Client: The target is a PUB domain-containing protein from Emiliania huxleyi.

Target sequence: MTEALRSHVRALRAESGEKFDAALDTCKTLLQNVLEQPDEAKFRTIRLGNAAFHQRLGQFPSGIALLRSLGFEDANAADGSPGGDGLPAYLALPASS

Starting antibody Fv: VH: QVQLVQSGAEVKKPGSSVKVSCKASGGTFSDLSISWVRQAPGQGLEWMGWIFPYYGTTNYAQKFQGRVIITADESSNTAYMELNSLKSEDTAVYYCAKEAPGLPDPNVLGDGPIFDIWGQGTMVTVSS VL: DIVLTQTPLSLPVSLGDQASISCRSSQSLLDSDGNTYLHWYLQKPGQSPKLLIYKVSNRYSGVPDRFSGSGSGTDFTLKISRVEAEDLGVYFCSQSDDFGRVTFGAGTKLELK

Co-folded model of the target and the binder:
């Protein structure tokens, strides 16, 4: 585990409090899905407005930072359109990752 | 518990616009993913689009693309749906609904919305 | 778009009857993750829809166990083992995708004979 990854996990614990186990489990699940089915596009795209995702992980800034450190990038790829101003609708893991 | 309360009924002429409000209480508004769904009299339900107020991002059903604008005002905990260029076929009850959080399967992160809380509905009548 | 076809459109019953409502999808709803994102809502007269069953067979909180959902692929069924007066209304099946898009069936009206 890299030092940067350890730092994000530590910050996530501080931010999430009693929700930390759920947040970490969500991150593990997202990664496991990609590893087990690397060609499946649905597992490489996270809708930020997904209520389960937001409740468990996405509401925590360090949760988002953790996903970005693992290669997820901002996207408005519902149809490939560039986003509105600033904030993304999705996080996407490029296929080369 | 979250509650969604909508604005009152409206009567509109063809070619005009309507803006329906949906005020949330009993939760953190920016955390709610809000959809708009309509129902013509005696007809089924039709999803129009969603907004995620935390980022202000939206997605619209193709049928309504270019005519619908969904917005959110975090200061008033209110989402809005504006439908332009009204036709008689747009006569319907318009509902707002929120996506259910924390359903018991944490592995459904690519999952689409399941609506657990609905507003009371707003009747919009379009007639000459 | 995915089309959901419900049958019957009207289902007259007596209280205490078993009821069965069908929903057929124009294409398989089995997702690559092994889940099927097919849901059921009940709209009682004069009310907003209420969530009843999610992902084929899971009862939402507070839904009585006389409601059950089943099916796979393109064919799905909602069953009510003993219809009560509070069960009358219109039942909608719904599907959702990973971009947050939703479609509904046309509805099945459960009504007294």
């Amino acid at each position: 585990m890299t030092e940067a990854l350890r730092s994000h996990v530590r910050a996530l614990r501080a931010e999430s409090g009693e929700k930390f186990d759920a947040a970490l489990d969500t991150c593990k699940t997202l990664l496991q899905n990609v590893l087990e089915q690397p060609d499946e596009a649905k597992f490489r795209t996270i809708r930020l407005g997904n209520a389960a995702f937001h409740q468990r992980l996405g509401q925590f800034p360090s949760g988002i930072a953790l996903l970005r450190s693992l290669g997820f990038e901002d996207a408005n790829a519902a149809d490939g359109s560039p986003g509105g101003d600033g904030l993304p609708a999705y996080l996407a893991l490029p296929a080369s990752s | 518990q979250v509650q969604l309360v909508q604005s009152g009924a409206e009567v509109k002429k063809p070619g005009s616009s309507v803006k329906v409000s949906c005020k949330a209480s009993g939760g953190t508004f920016s955390d709610l993913s809000i959809s708009w769904v309509r129902q013509a009299p005696g007809q089924g339900l039709e999803w129009m689009g969603w907004i995620f107020p935390y980022y202000g991002t939206t997605n619209y059903a193709q049928k309504f693309q270019g005519r619908v604008i969904i917005t959110a005002d975090e200061s008033s905990n209110t989402a809005y749906m504006e439908l332009n260029s009204l036709k008689s076929e747009d006569t319907a009850v318009y509902y707002c609904a929120k996506e259910a959080p924390g359903l018991p399967d944490p592995n459904v992160l690519g999952d689409g919305p399941i609506f657990d809380i609905w507003g009371q509905g707003t009747m919009v009548t379009v007639s000459s | 778009d995915i089309v959901l076809t419900q049958t019957p459109l009207s289902l007259p019953v007596s209280l205490g009857d078993q009821a069965s409502i069908s929903c057929r999808s124009s294409q398989s709803l089995l997702d690559s993750d092994g889940n099927t994102y097919l849901h059921w809502y009940l709209q009682k007269p004069g009310q907003s829809p209420k969530l009843l069953i999610y992902k084929v067979s899971n009862r939402y909180s507070g839904v009585p166990d006389r409601f059950s959902g089943s099916g796979s692929g393109t064919d799905f069924t909602l069953k009510i083992s003993r219809v009560e007066a509070e069960d009358l209304g219109v039942y909608f099946c719904s599907q959702s995708d990973d971009f947050g898009r939703v479609t509904f069936g046309a509805g099945t009206k459960l009504e007294l004979k």

Consultant: All the structures and binding outcomes we discuss are computed predictions rather than measurements.

Client: Numbering sequentially along each chain, the first step is heavy G102N/light F99Q, in CDR-H3 and CDR-L3. What happens?

Consultant: The pair is predicted to strengthen binding. Light F99 lies against target A78 and Y90; glutamine gives up A78 but stays against Y90 and hydrogen-bonds to it through the backbone. Heavy 102 only grazes the target either way. Elsewhere, heavy T57 meets target P82 and heavy T58 hydrogen-bonds to target S81. Neither substitution can be credited alone, and both enter the parent, the design we build on.

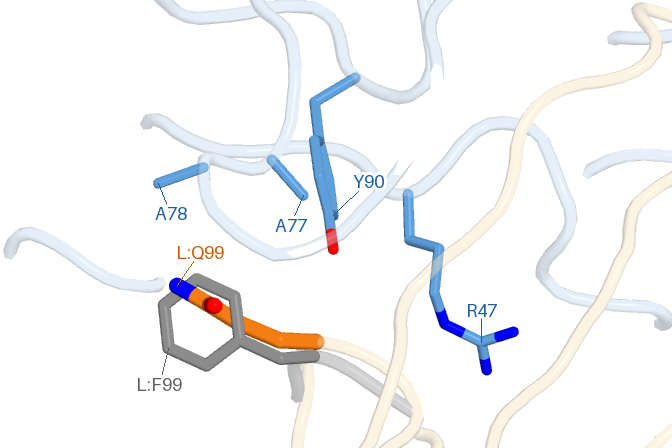
Light F99Q is shown near target A78 and Y90, with the old side chain gray, the new one orange and target residues blue. These views use one predicted model apiece and draw its polar contacts as dashes; the text counts only contacts that most of the models share.

Client: What about heavy S33L/G110F, in CDR-H1 and CDR-H3?

Consultant: Predicted binding is much weaker, so the parent stays. Heavy S33 just brushes target G49, as heavy G110 does target K42. The variant cannot be placed reliably, so its contacts are unknown. Both substitutions add bulk, and I suspect at least one site lacks the room.

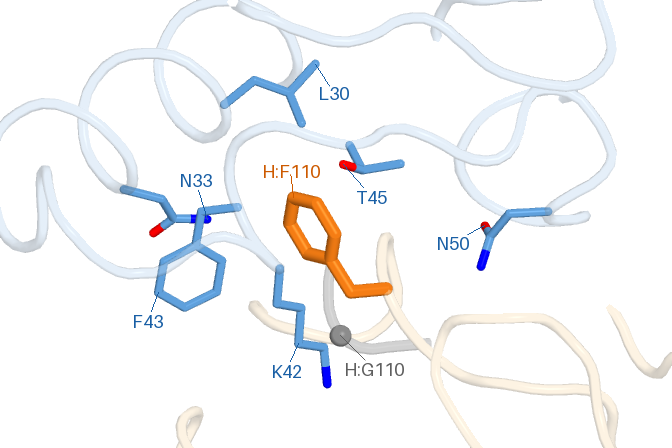
Heavy G110F is shown with target L30, K42 and F43.

Client: And heavy G110E with light D33I, the latter in CDR-L1?

Consultant: Predicted binding is essentially unchanged, and neither is kept. The glutamate reaches target K42 and F43, while isoleucine touches F43 as the aspartate does. Heavy P113 settles against target R47, and light S32 shifts its packing from target E40 to Q37. The added contacts bring no net benefit, though opposing effects could be cancelling.

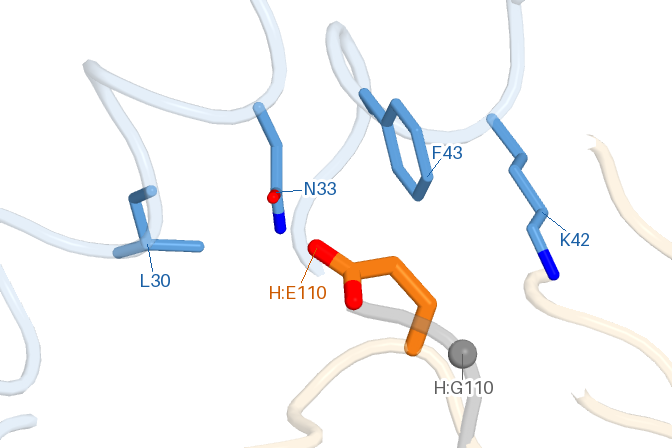
Heavy G110E appears beside target K42 and F43.

Client: What does heavy P101V do in CDR-H3?

Consultant: It is predicted to weaken binding, so proline stays. Valine keeps the contact with target A51 and adds Q55, but heavy Y60 and P106 lose target G80 and R56, respectively. Light D31 also ends up near the like-charged target E40. Proline restricts the backbone, so it may hold the loop in a shape that suits the wider interface.

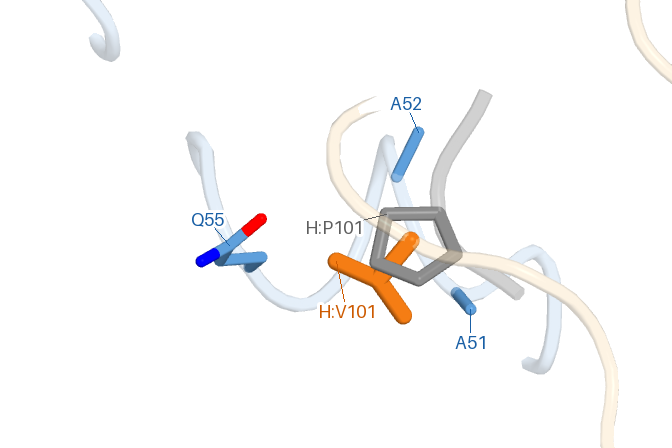
Heavy P101V is drawn with target A51, A52 and Q55.

Client: How does heavy E99S/P101Q fare, within that same loop?

Consultant: It is predicted to weaken binding greatly and is dropped. In the parent, heavy E99 forms a salt bridge with target R47 and a hydrogen bond to the backbone of target A51, which heavy P101 also touches. No dependable arrangement emerges for the variant. Serine cannot supply that charge pair, a plausible cost, but losing the proline may matter too.

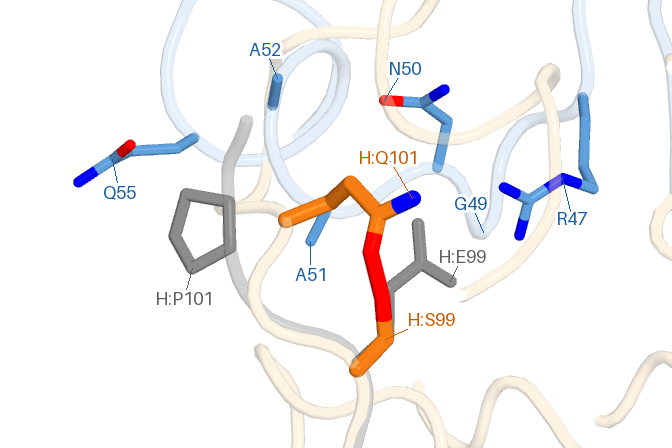
Heavy E99S/P101Q is laid onto the parent's pose near target R47 and A51.

Client: Next is heavy P113W/light D31E, in CDR-H3 and CDR-L1.

Consultant: Predicted binding is far weaker, and the parent stands. Heavy P113 sits at the edge of contact with target R47, while light D31 makes a salt bridge with target K42. The variant's placement is uncertain. Tryptophan may crowd the arginine, or the longer glutamate may misplace its charge; this step cannot distinguish them.

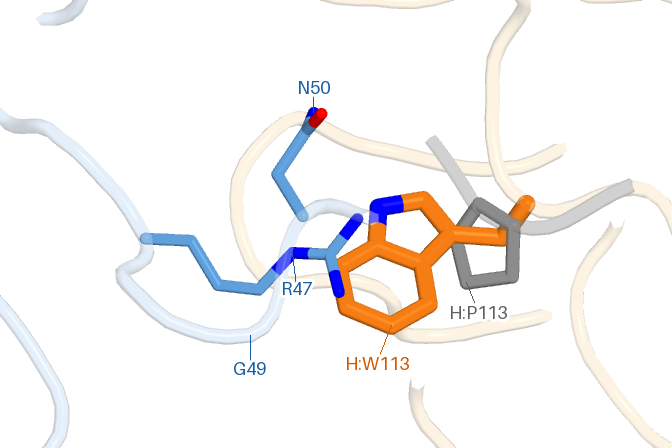
Heavy P113W is overlaid on the parent's pose beside target R47, G49 and N50.

Client: What about light D33L alone?

Consultant: This substitution is predicted to strengthen binding, and it joins the parent. Aspartate rests against target F43, whereas leucine touches both F43 and Q37. Heavy E99 and L109 also gain contact with target N50 and T26, respectively. A nonpolar side chain probably suits the phenyl ring better than a charge does. Isoleucine gives no gain in step three, but its shape differs and it comes with a second substitution.

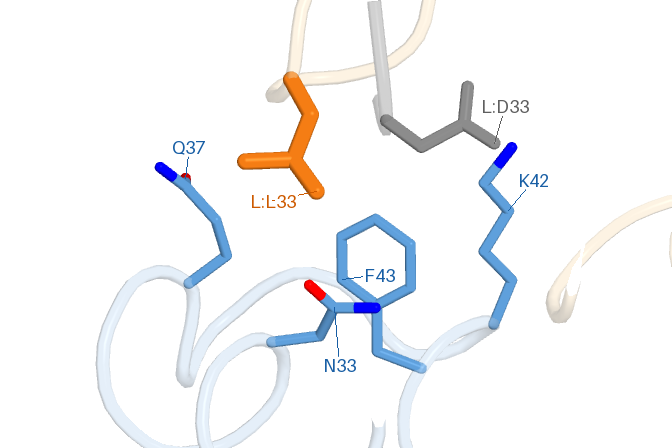
Light D33L is shown with target Q37, K42 and F43.

Client: In CDR-H2, what comes of heavy F52W?

Consultant: Predicted binding becomes much weaker, so it is not kept. Phenylalanine fits against target L48, G49 and H54, while the tryptophan variant has no trustworthy docked position. My inference is that the larger double ring does not fit so close to the target's backbone.

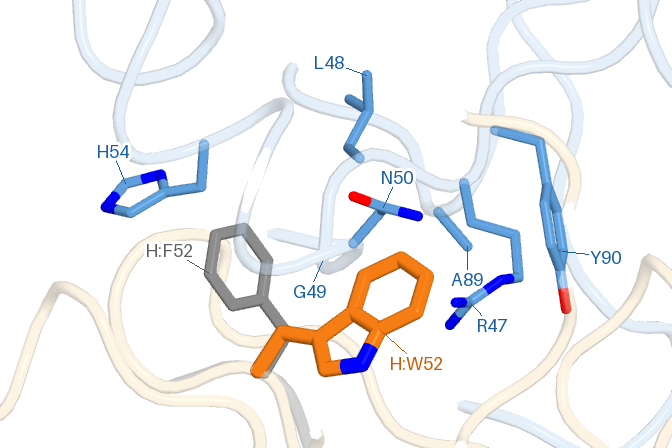
Heavy F52W appears among target L48, G49 and H54.

Client: And heavy Y54E, two positions along?

Consultant: It is predicted to weaken binding sharply, and tyrosine stays. The ring lies against target H54, and the residue hydrogen-bonds to the backbone of target Q59. Glutamate replaces both interactions with a hydrogen bond to H54. Heavy Y55 also loses target P88, and heavy Y60 loses target D79 and G80. A polar link alone apparently cannot replace the tyrosine's surface and reach.

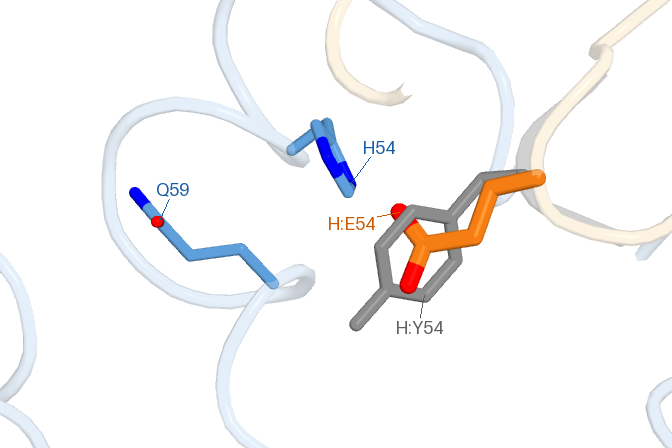
Heavy Y54E is drawn beside target H54 and Q59.

Client: Back in CDR-L1, how does light L33W compare?

Consultant: Predicted binding is weaker, so the parent retains leucine. Tryptophan still touches target F43 but trades target Q37 for N33, and neighbouring light S32 loses its hydrogen bond to target E40. The site seems to suit a moderate nonpolar group, with a large ring disturbing the polar contact next door.

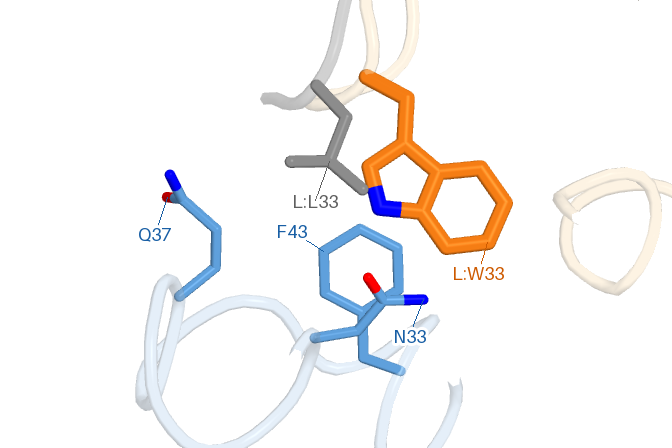
Light L33W is shown with target N33, Q37 and F43.

Client: What happens with light Q99Y?

Consultant: It is predicted to weaken binding and is set aside. In the current parent, glutamine lies against target Y90 and hydrogen-bonds to it through both side chain and backbone. Tyrosine adds contact with target A77 but loses the side-chain bond. Heavy Y55, T57 and T58 also lose interactions with target G84, P82 and S81. An aromatic residue here may shift how the heavy chain meets that target loop.

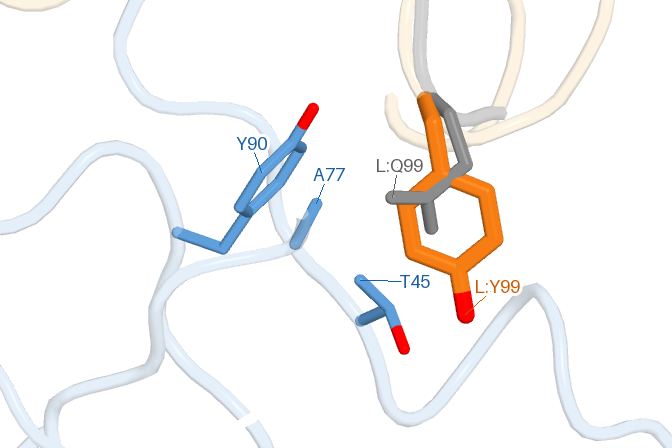
Light Q99Y appears near target A77 and Y90.

Client: What does heavy Y55W do in CDR-H2?

Consultant: It is predicted to weaken binding greatly and is dropped. Tyrosine touches target L48, L87 and P88, with a backbone hydrogen bond to target G84; tryptophan retains only L87. Heavy V108 gains target A52, but heavy Y60 loses target G80. The wider ring probably cannot settle into the same space.

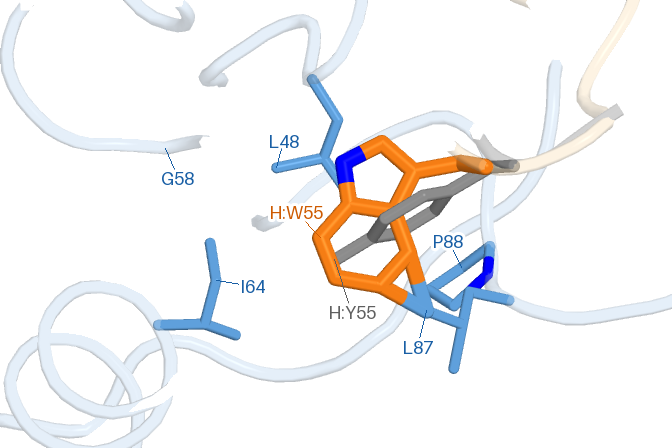
Heavy Y55W is shown with target L48, L87 and P88.

Client: Suppose the step is heavy P101V/light Q99G.

Consultant: Then predicted binding is far weaker, and neither carries forward. The parent's residues touch target A51 and Y90, respectively, but the variant's contacts cannot be assigned with confidence. Valine alone costs less in an earlier parent, which suggests that glycine adds to the damage, perhaps by removing the side chain that engages Y90.

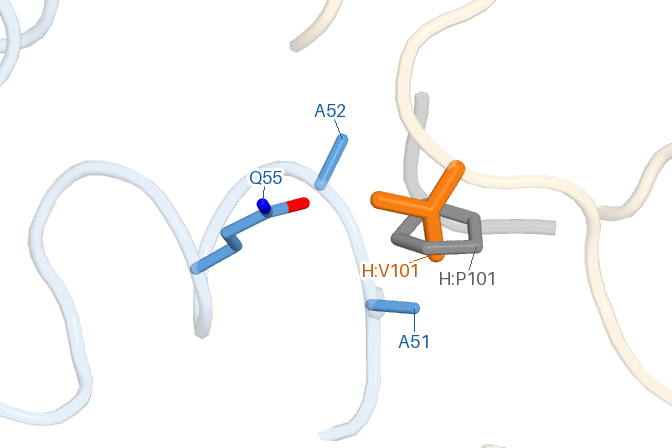
Heavy P101V is shown near target A51, A52 and Q55.

Client: And light S32F, in CDR-L1?

Consultant: Predicted binding is much weaker, so serine stays. It hydrogen-bonds to target Q37 and E40. Phenylalanine touches both but makes neither bond, and heavy Y60 loses target G80. Covering an amide and a carboxylate without offering them polar partners is probably costly.

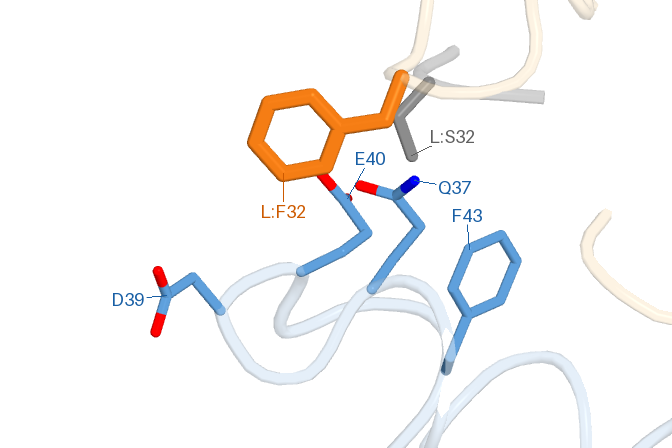
Light S32F is drawn with target Q37 and E40.

Client: How does heavy F52L/Y54E fare?

Consultant: The pair is predicted to weaken binding severely, leaving the parent unchanged. Both original rings touch target H54, and no reliable complex emerges without them. Heavy Y54E is very damaging alone, so it could account for this result, which says little about leucine.

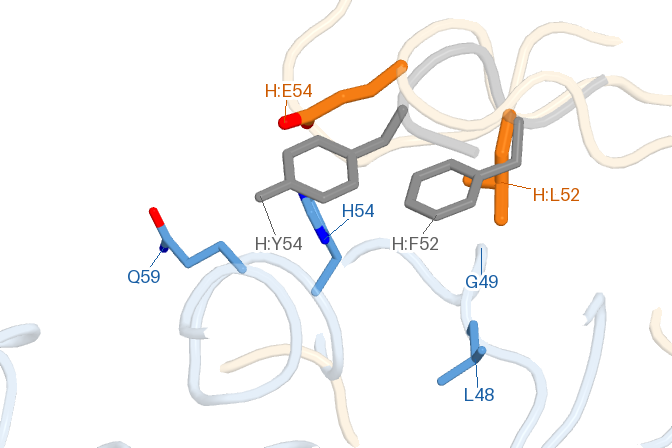
Heavy F52L/Y54E is laid onto the parent's pose near target G49, H54 and Q59.

Client: And heavy F52L/T58Y, both in CDR-H2?

Consultant: Predicted binding is stronger, and both are kept. Leucine retains target G49 and H54 but lets go of L48. Tyrosine exchanges threonine's hydrogen bonds to target S81 for packing against S81 and P82. Heavy S33 now hydrogen-bonds to the backbone of target G49, and heavy W50 gains target G49 and A89, while heavy Y55 loses target L48, G84 and P88. The smaller leucine may let its neighbours approach, but neither substitution is tested alone.

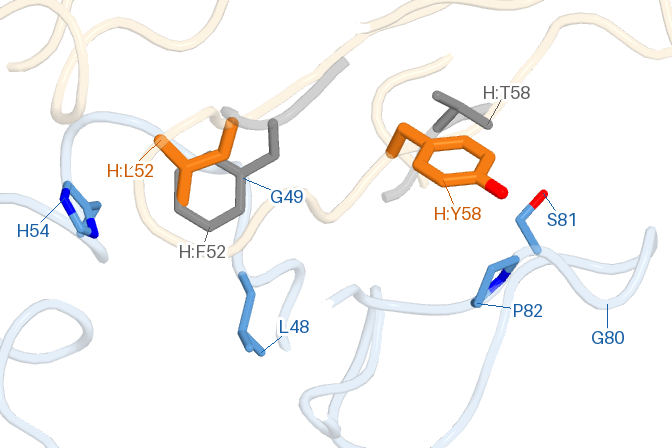
Heavy F52L/T58Y is shown with target G49, H54, S81 and P82.

Client: Which design is best overall?

Consultant: The one carrying heavy F52L/T58Y/G102N and light D33L/F99Q. Its predicted binding is much stronger than the starting design's, and its interface is modelled with confidence.

Final sequence: VH: QVQLVQSGAEVKKPGSSVKVSCKASGGTFSDLSISWVRQAPGQGLEWMGWILPYYGTYNYAQKFQGRVIITADESSNTAYMELNSLKSEDTAVYYCAKEAPNLPDPNVLGDGPIFDIWGQGTMVTVSS VL: DIVLTQTPLSLPVSLGDQASISCRSSQSLLDSLGNTYLHWYLQKPGQSPKLLIYKVSNRYSGVPDRFSGSGSGTDFTLKISRVEAEDLGVYFCSQSDDQGRVTFGAGTKLELK

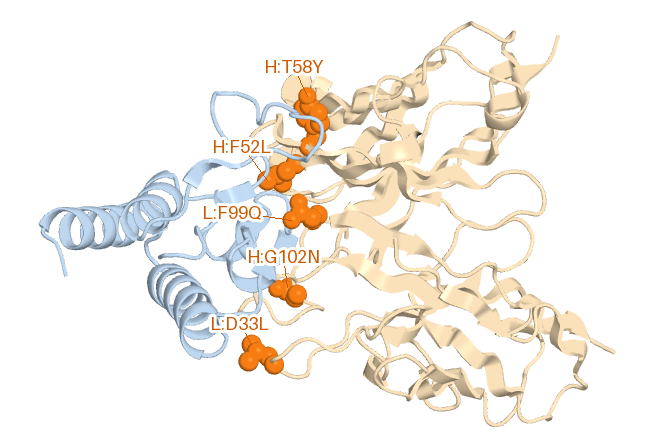
The whole final complex shows the target in pale blue and the binder in pale orange, with side chains that differ from the start as orange spheres.

Client: So what does this target want from a binder?

Consultant: The predictions favor keeping acidic partners for target R47 and K42, at heavy E99 and light D31, although neither is changed in isolation. They favor tyrosines at heavy 54 and 55 against target H54 and L87, proline at heavy 101 beside target A51, and the combination of heavy L52 and Y58. On the light chain, they favor a small hydrogen-bonding residue at 32 for target Q37 and E40, a medium nonpolar one at 33 for target F43, and glutamine at 99 for target Y90.

They argue against tryptophan at heavy 52, heavy 55 or light 33, an acid at heavy 54, and aromatic rings in place of the polar side chains at light 32 and 99.